# A nanobody against a helix-turn-helix protein from Actinomycetes

The target, a helix-turn-helix DNA binding domain protein: MPTTAEDLRPFLGPAWDQLTPDQRDRVAEENDRIHARYADPDQEDEHQAALNAAVEYLLGEVTIDDAGASYAAARREAARLLVPARQIAAMASADGMPDAQAARRSGVDRMTLLKDLGKR

The starting nanobody: QVQLVESGGGLVQAGGSLRLSCAASERTLNIYAMGWFRQAPGKEREFVAAIVRTGKITDYADSVKGRFTISRDNNKNTISLQMNSLKPEDTAVYYCAASKYYFTSGTEELYPHWGQGTQVTVSS

Here is the predicted structure of the unmutated complex.
Amino acid sequence: MPTTAEDLRPFLGPAWDQLTPDQRDRVAEENDRIHARYADPDQEDEHQAALNAAVEYLLGEVTIDDAGASYAAARREAARLLVPARQIAAMASADGMPDAQAARRSGVDRMTLLKDLGKR
Amino acid sequence: QVQLVESGGGLVQAGGSLRLSCAASERTLNIYAMGWFRQAPGKEREFVAAIVRTGKITDYADSVKGRFTISRDNNKNTISLQMNSLKPEDTAVYYCAASKYYFTSGTEELYPHWGQGTQVTVSS
């Protein structure tokens, strides 16, 4: 069943009054697309984040440039933190931790770790 | 899992002011809509104020409008409640709460994450 705008009203609160009727309908349409994109029950957090972003976009709270800048900053920080994670994962593996466990616990990609260890 | 910690409570005379803060350990608050609730002894917990994750939309209980201001500083990973013109009726434990929903004002069930609370006591 397609989402109606009224289905979302309890979750929008005061934002309901700030959205035009057309914008309310647009959020409902986007909810259906978002649900199809993140259909797995384990993806509820992604579903909610995408729906929040749709509302923020329509209200002008977050522009595409705002979203892009935030994402780029997070990628840059992740790249910086990957350096020590790779180092420690390699050392833990060299100290006897199974390679799969070292990758899993550090979050380092398994193939990256194996390459760092000279195994691939 | 977010862990919320309130601070800034205390004893204040009627007409005075306090500023409450809420911070998270280990996780950024910038993905959450945030709220303040309060509970006086023997009463149900009640809504005080809410703010969307971007800070651009707020809501207040009628009893605190014009006296309380919710704000957030996502760079410092904090939200605050500035409480002015305090009255004895404002005496309560104040709780900060977080939700991933866009905006859930006074609906407690839609806030899965709560702090331990900070006591505010307003003497006459």
């Amino acid at each position: 069943m397609p989402t109606t705008a009224e289905d979302l009203r309890p979750f929008l609160g005061p934002a309901w009054d700030q959205l035009t009727p057309d914008q309310r309908d647009r959020v409902a349409e986007e909810n259906d697309r978002i649900h199809a994109r993140y259909a797995d029950p384990d993806q509820e957090d992604e579903h909610q984040a995408a729906l929040n972003a749709a509302v923020e976009y329509l209200l002008g709270e977050v522009t595409i440039d705002d979203a892009g800048a935030s994402y780029a900053a997070a990628r840059r920080e992740a790249a910086r933190l990957l350096v020590p994670a790779r180092q420690i994962a390699a050392m833990a593996s060299a100290d006897g931790m199974p390679d799969a466990q070292a990758a899993r616990r550090s979050g380092v990609d398994r193939m990256t770790l194996l390459k760092d260890l000279g195994k691939r | 899992q977010v862990q919320l910690v309130e601070s800034g409570g205390g004893l204040v005379q009627a007409g005075g002011s306090l500023r409450l803060s809420c911070a998270a350990s280990e996780r950024t608050l910038n993905i959450y809509a945030m709220g303040w609730f309060r509970q006086a002894p023997g009463k149900e917990r009640e809504f005080v104020a809410a703010i969307v994750r971007t800070g651009k939309i707020t809501d207040y209980a009628d009893s605190v409008k014009g006296r309380f201001t919710i704000s957030r500083d996502n760079n410092k990973n904090t939200i605050s409640l500035q409480m002015n013109s305090l009255k004895p009726e404002d005496t309560a434990v104040y709780y900060c709460a977080a939700s991933k929903y866009y905006f859930t004002s006074g609906t407690e069930e839609l806030y899965p994450h709560w702090g331990q609370g900070t006591q505010v006591t307003v003497s006459s």

The site on the target comprised a mostly helical stretch from Pro10 to Gln18, a helical face bearing Asp45, Gln48, Asn52, Val55, Glu56 and Leu59, and a loop carrying Glu61. The nanobody met it with CDR2 (here positions 52–59) and CDR3 (100–110), numbered sequentially rather than by an antibody scheme. Below, substituted positions belong to the binder and their partners to the target.

All structures and outcomes were computed, and none was measured in an assay. Each design was made from, and compared with, the best so far, called the working design.

## CDR2 and the acidic edge

The first design combined Val52→Thr and Lys56→Tyr. Val52 had grazed Glu61, while Lys56 had rested against it and hydrogen-bonded to its backbone. The pair strengthened predicted binding and became the working design. Thr52 remained peripheral, but Tyr56 lay against Leu59 and Glu61 and hydrogen-bonded to the Leu59 backbone. Binder Phe103 also gained a backbone bond to Gly13, and Ser105 reached Pro14. The ring's added nonpolar contact may have helped, although neither substitution was tested alone.

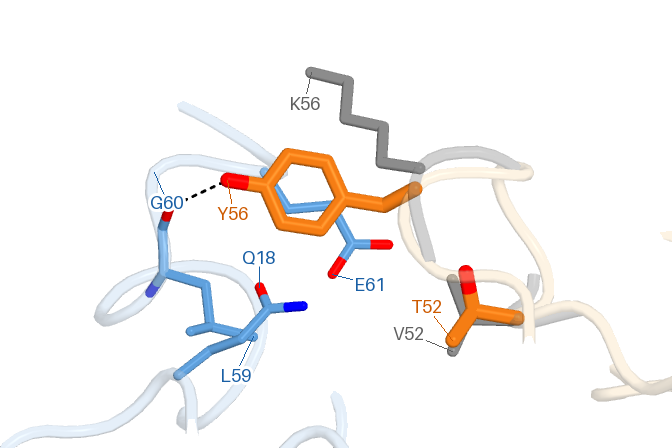
Lys56→Tyr and Val52→Thr near Leu59 and Glu61, with old side chains gray, new ones orange and target residues blue. Here and below, any dashes link polar atoms that lie close in one sampled model; some don't hold up in repeat predictions, and the text doesn't count them.

Arg53→Asp came with Phe103→Arg. Arg53 had formed a salt bridge with Glu56; Phe103 had touched Pro14 and made backbone bonds to Phe11 and Gly13. The modelled interaction lost much of its strength, and no reliable bound arrangement emerged. Aspartate probably repelled Glu56, and arginine may have suited the nonpolar Pro14 surface poorly.

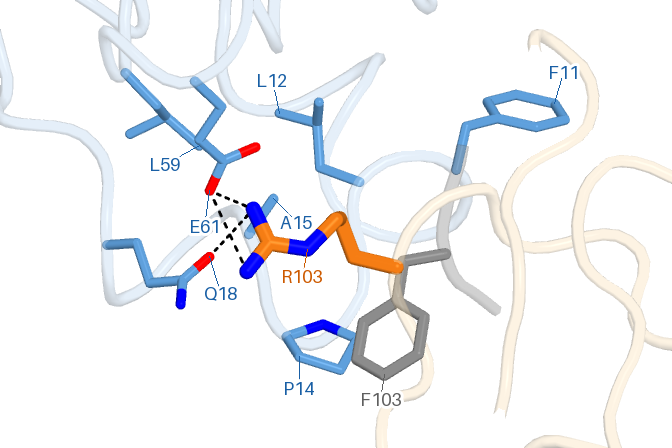
Phe103→Arg near Phe11, Leu12, Pro14 and Ala15.

Tyr56→Glu and Asp59→Glu altered the ring beside target Leu59 and a residue resting on Pro14. With both applied, predicted binding fell sharply. The binder's Glu56 touched only Glu61, and its Glu59 scarcely reached Pro14. Binder Thr54 and Tyr102 also lost packing against Glu61. Placing a carboxylate beside that glutamate was a likely cost.

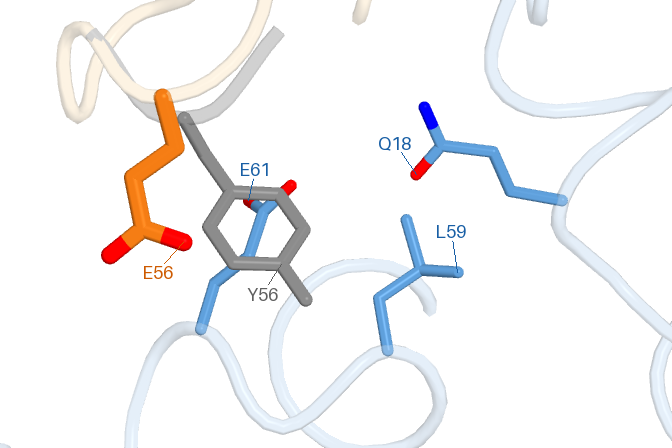
Tyr56→Glu near Gln18, Leu59 and Glu61.

## CDR3 across the helices

Lys100→Ser was paired with Tyr101→Asn. Lys100 had made a salt bridge with Asp45 and a backbone bond to Asn52, and Tyr101 had lain against Phe11 and Gln48. The variant was predicted to be a far weaker binder. Ser100 touched only Gln48, Asn101 only Phe11, and binder Tyr102 lost its backbone bond to Asn52. Binder Arg27 took over the salt bridge, but apparently could not make up for the shortened side chains.

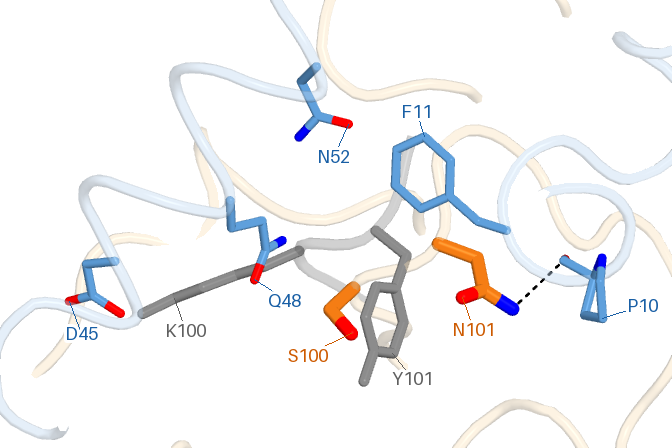
Lys100→Ser and Tyr101→Asn near Phe11, Asp45, Gln48 and Asn52.

Tyr102→Asn and Phe103→Thr replaced adjacent rings. Tyr102 had nestled among Ala15, Val55, Glu56, Leu59 and Glu61, hydrogen-bonding to Glu61 and, through its backbone, to Asn52; Phe103 had covered Pro14. The substitutions greatly weakened predicted binding and left the docking uncertain. Small polar side chains presumably could not bury the same surface.

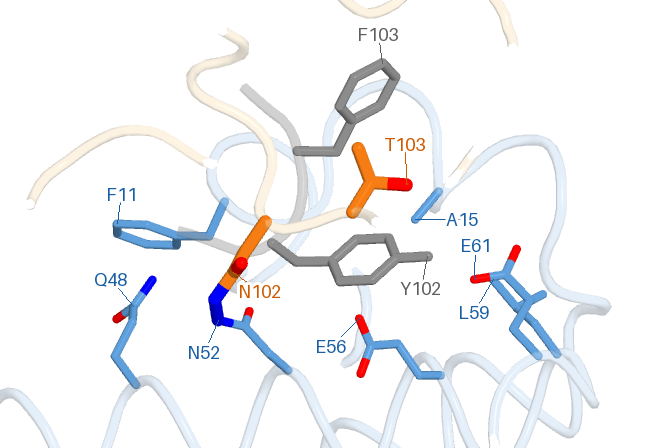
Tyr102→Asn and Phe103→Thr near Phe11, Ala15, Asn52, Leu59 and Glu61.

Tyr56→Leu and Phe103→Gln changed the rings lying on Leu59 and Pro14, respectively. The computed interaction lost considerable strength, with no dependable placement of the binder. Leucine's side chain cannot hydrogen-bond to the Leu59 backbone, and glutamine brought a polar group to a nonpolar patch; either could have mattered.

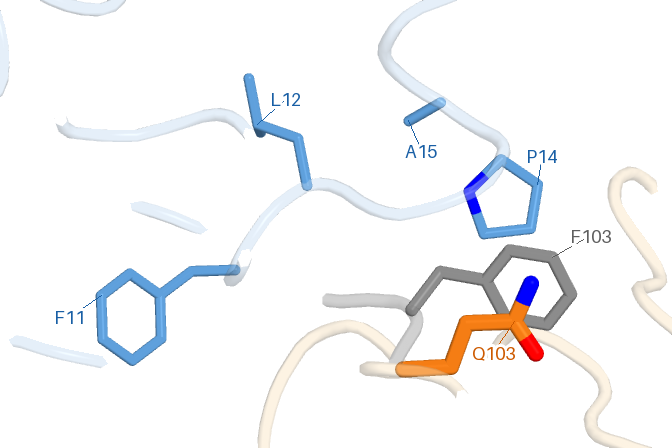
Phe103→Gln near Phe11, Leu12, Pro14 and Ala15.

Ile57→Glu altered a contact with Ala15 and Gln18, while Tyr102→Thr removed the ring spanning Ala15 to Glu61. When both were applied, predicted binding dropped steeply, and the complex was poorly defined. Threonine was probably too short for that span, and glutamate added charge against an already acidic site.

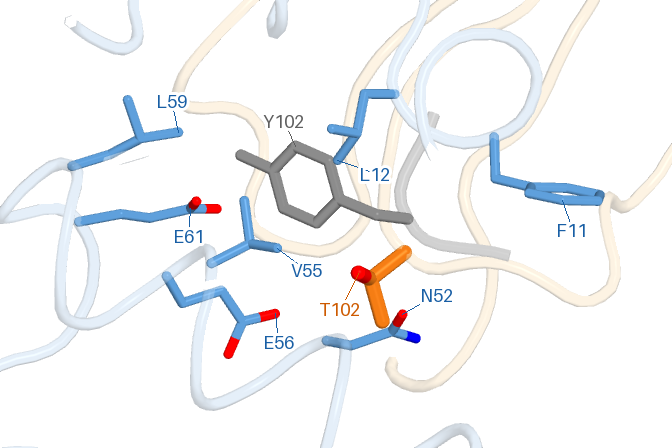
Tyr102→Thr, with the variant laid onto the earlier design's pose, near Leu12, Val55, Leu59 and Glu61.

## The turn around Gly13

Phe103→Leu was combined with Thr104→Pro. Phe103 had held Pro14 and the backbone of Phe11 and Gly13, whereas Thr104 had only brushed Pro10 and Phe11. The variant was a stronger binder in the prediction and became the working design. Both new residues kept their predecessors' contacts, and binder Ser105 slipped away from Pro14, so the contacts did not explain the gain. Proline may have stiffened the loop in a suitable shape, or leucine may have fitted more comfortably.

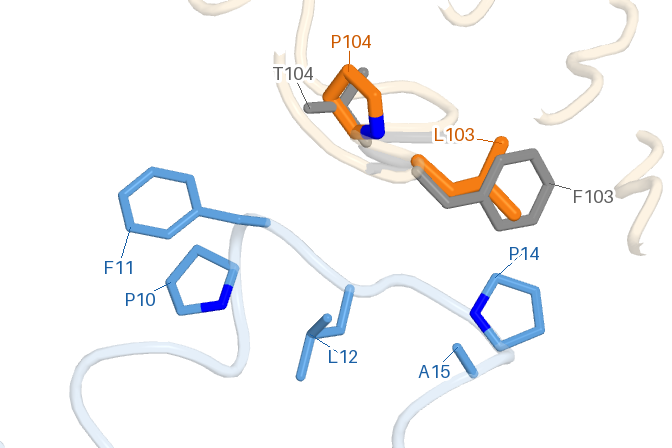
Phe103→Leu and Thr104→Pro near Pro10, Phe11 and Pro14.

Tyr101→Phe removed the hydroxyl from the ring against Phe11 and Gln48, and Leu103→Ile reshaped the residue on Pro14. Together they weakened predicted binding. Phe101 kept both partners. Ile103 still touched Pro14 but lost the backbone bonds to Phe11 and Gly13, and binder Tyr102 lost a contact with Leu12. Isoleucine branches next to the main chain, which may have disturbed the backbone pairing.

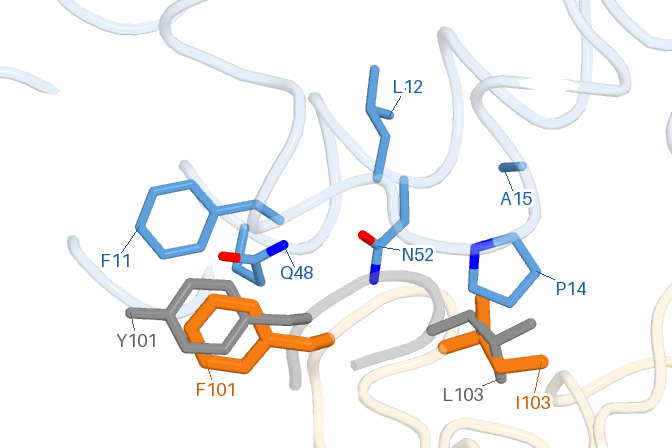
Leu103→Ile and Tyr101→Phe near Phe11, Pro14 and Gln48.

## The surfaces around Leu59 and Phe11

Tyr56→Asn and Tyr101→Arg replaced the tyrosine on Leu59 and the one against Phe11 and Gln48. The modelled interaction became much weaker. Asn56 hydrogen-bonded to Glu61 but missed Leu59, Arg101 kept only Gln48, and binder Tyr102 lost Leu12 and Leu59. The new polar bond apparently did not repay the lost nonpolar packing.

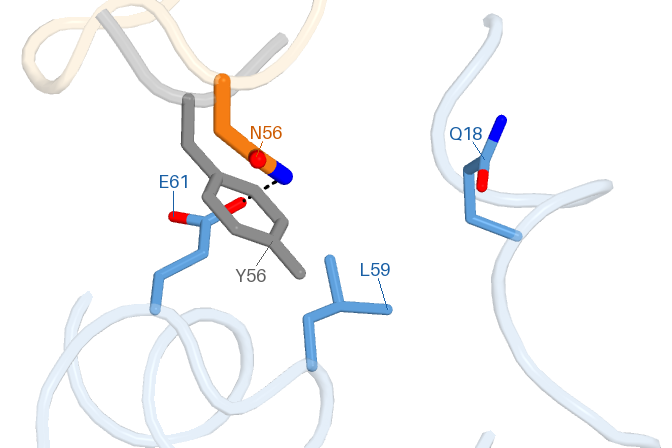
Tyr56→Asn near Gln18, Leu59 and Glu61.

Tyr102→Ile came with Leu110→Ile. In this working design Tyr102 stretched from Leu12 and Ala15 to Asn52, Val55, Glu56, Leu59 and Glu61, while Leu110 touched Phe11. With these substitutions, expected binding went far down, and no convincing complex formed. Hydrophobicity alone seemed insufficient at 102, since isoleucine lacks tyrosine's reach and hydroxyl, though the change at 110 may have contributed.

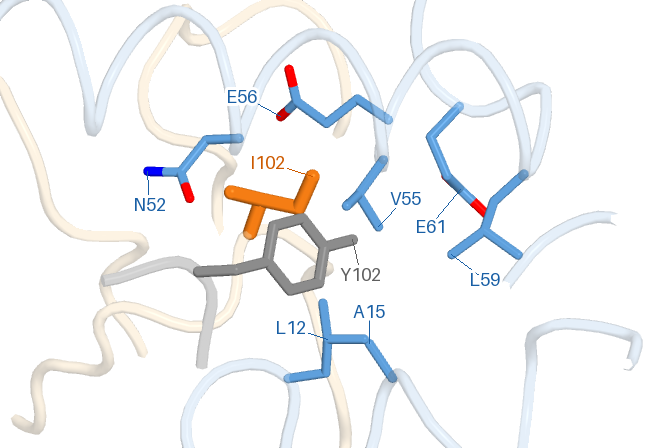
Tyr102→Ile near Leu12, Asn52, Val55, Leu59 and Glu61.

## The flanks of the interface

Lys100→Asn changed the salt-bridge partner of Asp45, and Pro104→Met a residue that skimmed Pro10 and Phe11. The variant was computed to be a weaker binder. Asn100 hydrogen-bonded to Asp45 and kept the backbone bond to Asn52. Met104 packed against Phe11, but binder Leu103 lost its backbone bonds. That extra packing probably counted for less than the lost charge pair and loop geometry.

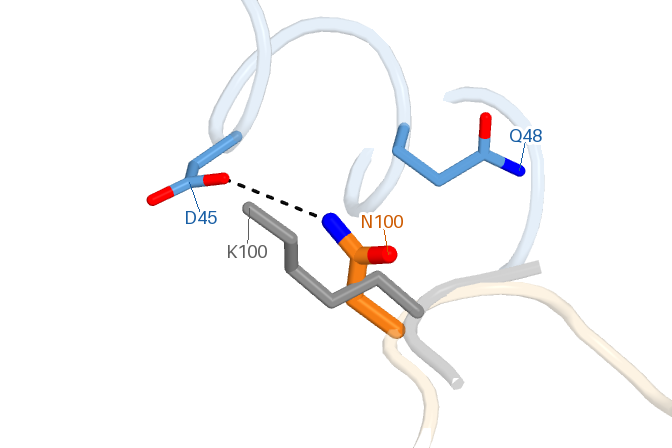
Lys100→Asn near Asp45 and Gln48.

Tyr56→Met replaced the ring on Leu59, while Ser105→Tyr enlarged a residue just within reach of Gly13 and Pro14. The pair weakened modelled binding. Tyr105 spread over Arg9, Pro10 and Gly13, hydrogen-bonding to the backbone of the latter two, whereas Met56 retained only Glu61. The new contacts at the rim may not have offset the loss of Leu59.

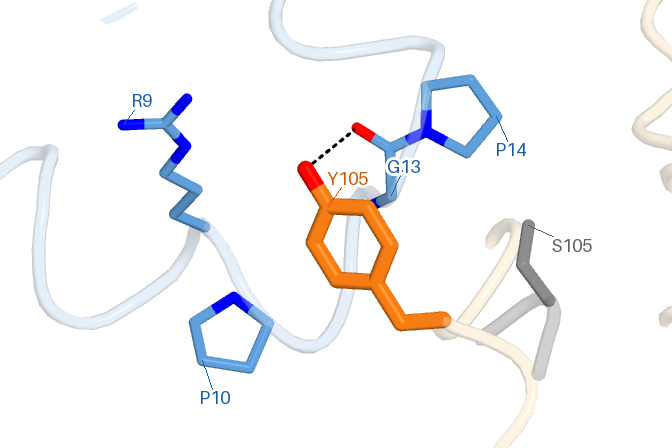
Ser105→Tyr near Arg9, Pro10, Gly13 and Pro14.

Tyr56→Phe removed the hydroxyl beside the Leu59 backbone, and Ile57→Asp replaced a side chain lying on Pro14, Ala15 and Gln18. The predicted interaction lost a great deal of strength. Phe56 touched only Glu61, and Asp57 exchanged its packing for a hydrogen bond to Gln18. The hydroxyl may have held the ring against Leu59, but aspartate's poor match to a largely nonpolar patch was also a plausible cause.

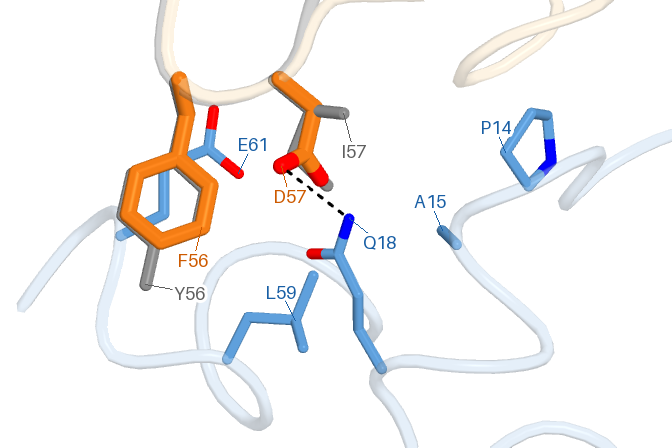
Tyr56→Phe and Ile57→Asp near Pro14, Gln18, Leu59 and Glu61.

## The helical face from Asp45 to Glu56

Lys100→Leu and Tyr102→Val replaced the side chains bonded to Asp45 and Glu61. Once they were applied, predicted binding fell heavily, and the binder's position could not be resolved. Neither new side chain could make those polar bonds, and valine probably left much of tyrosine's space empty.

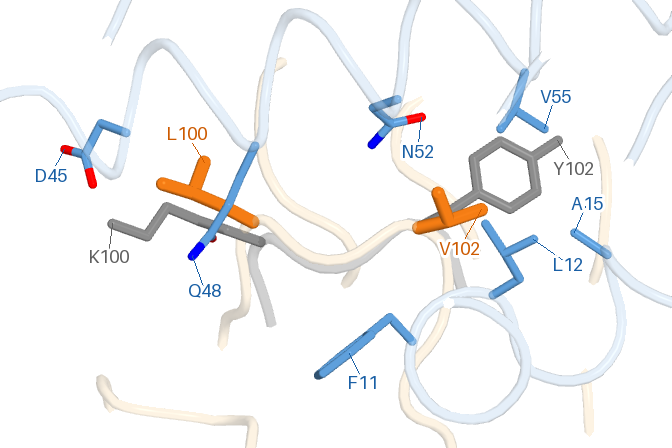
Tyr102→Val and Lys100→Leu near Leu12, Asp45, Asn52 and Val55.

Arg53→Tyr altered the partner of Glu56, and Leu103→Met the residue paired with Phe11 and Gly13. The variant was a much weaker binder in the model, without a trustworthy bound structure. Loss of the salt bridge was a likely reason, although methionine's effect could not be separated from it.

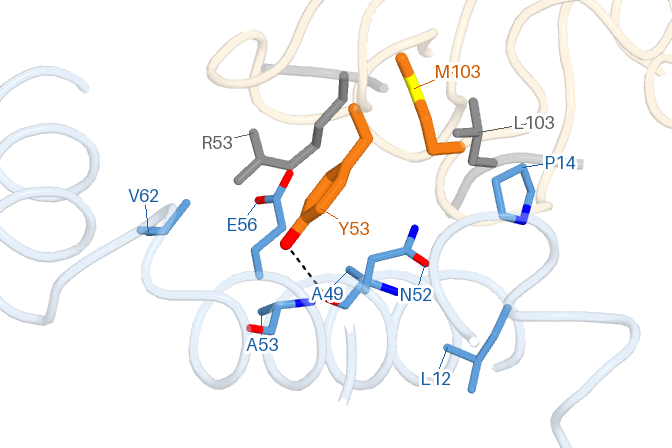
Leu103→Met and Arg53→Tyr near Leu12, Pro14, Asn52 and Glu56.

## The contact with Phe11

Tyr56→Lys restored the original residue in place of the ring on Leu59, while Leu110→Asp changed a contact with Phe11. The combination markedly weakened predicted binding. Lys56 returned to the Glu61 backbone, and Asp110 found no lasting partner. Reversing part of an earlier gain probably added to the cost of replacing a hydrophobic neighbor of Phe11 with a charge.

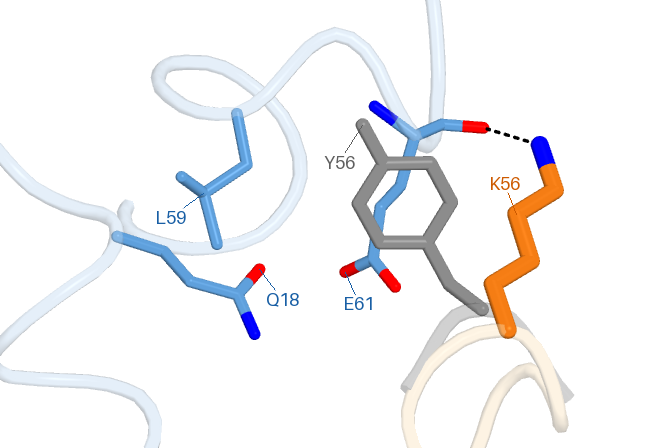
Tyr56→Lys near Gln18, Leu59 and Glu61.

Tyr101→Phe and Leu110→Tyr changed both residues flanking Phe11, the former also touching Gln48. The computed interaction kept about the same strength, and the working design was retained. Phe101 preserved its contacts, and Tyr110 touched Pro10 as well as Phe11. Unless the effects cancelled, the hydroxyl at 101 was dispensable, which points to Leu103→Ile as the cause of the earlier loss involving Tyr101→Phe.

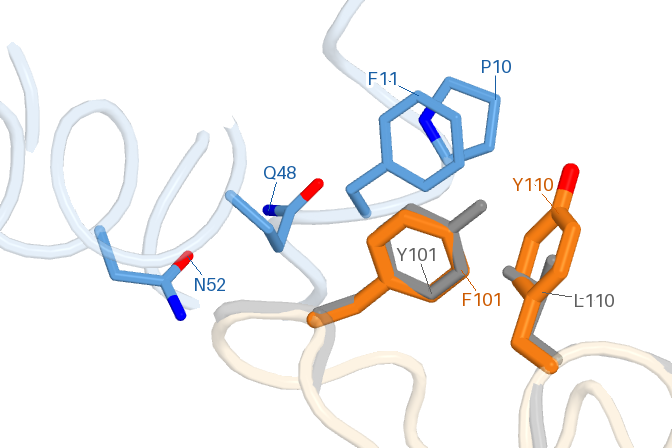
Tyr101→Phe and Leu110→Tyr near Pro10, Phe11 and Gln48.

## What the target wants from a binder

The best design carried Val52→Thr, Lys56→Tyr, Phe103→Leu and Thr104→Pro. It was predicted to bind far better than the starting nanobody, with moderate confidence in the modelled interface.

Its sequence: QVQLVESGGGLVQAGGSLRLSCAASERTLNIYAMGWFRQAPGKEREFVAAITRTGYITDYADSVKGRFTISRDNNKNTISLQMNSLKPEDTAVYYCAASKYYLPSGTEELYPHWGQGTQVTVSS

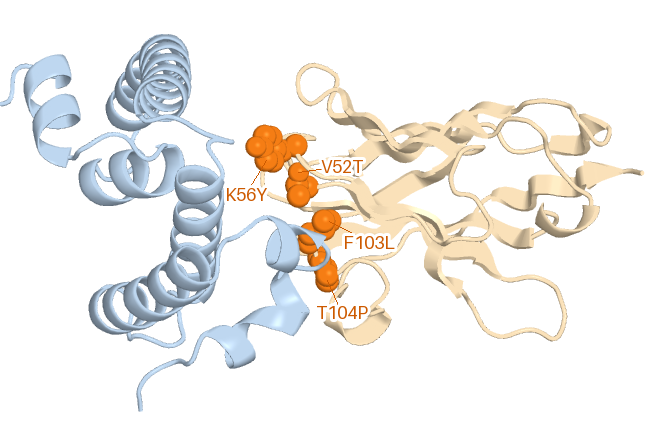
The final complex, with the target pale blue, the binder pale orange and side chains that differ from the start as orange spheres.

Because substitutions always came in pairs, individual preferences remain inferences. The predictions favor Tyr102 at the center, filling the space between Leu12 and Leu59 and hydrogen-bonding to Glu61; every design that replaced it lost a well-defined complex. They favor Tyr56 against Leu59, and positive charges at Arg53 and Lys100 opposite the target's Glu56 and Asp45. Leu103 with Pro104 best suited the backbone pairing at Phe11 and Gly13. Nonpolar patches called for Ile57 over Pro14 and Ala15, and for an aromatic ring at 101 with leucine or tyrosine at 110 around Phe11.

The predictions argue against adding acidic residues at 53, 56, 57 or 110, against shrinking Tyr102, and against polar or β-branched residues at 103. Extra contacts at the rim did not compensate when these central interactions were lost.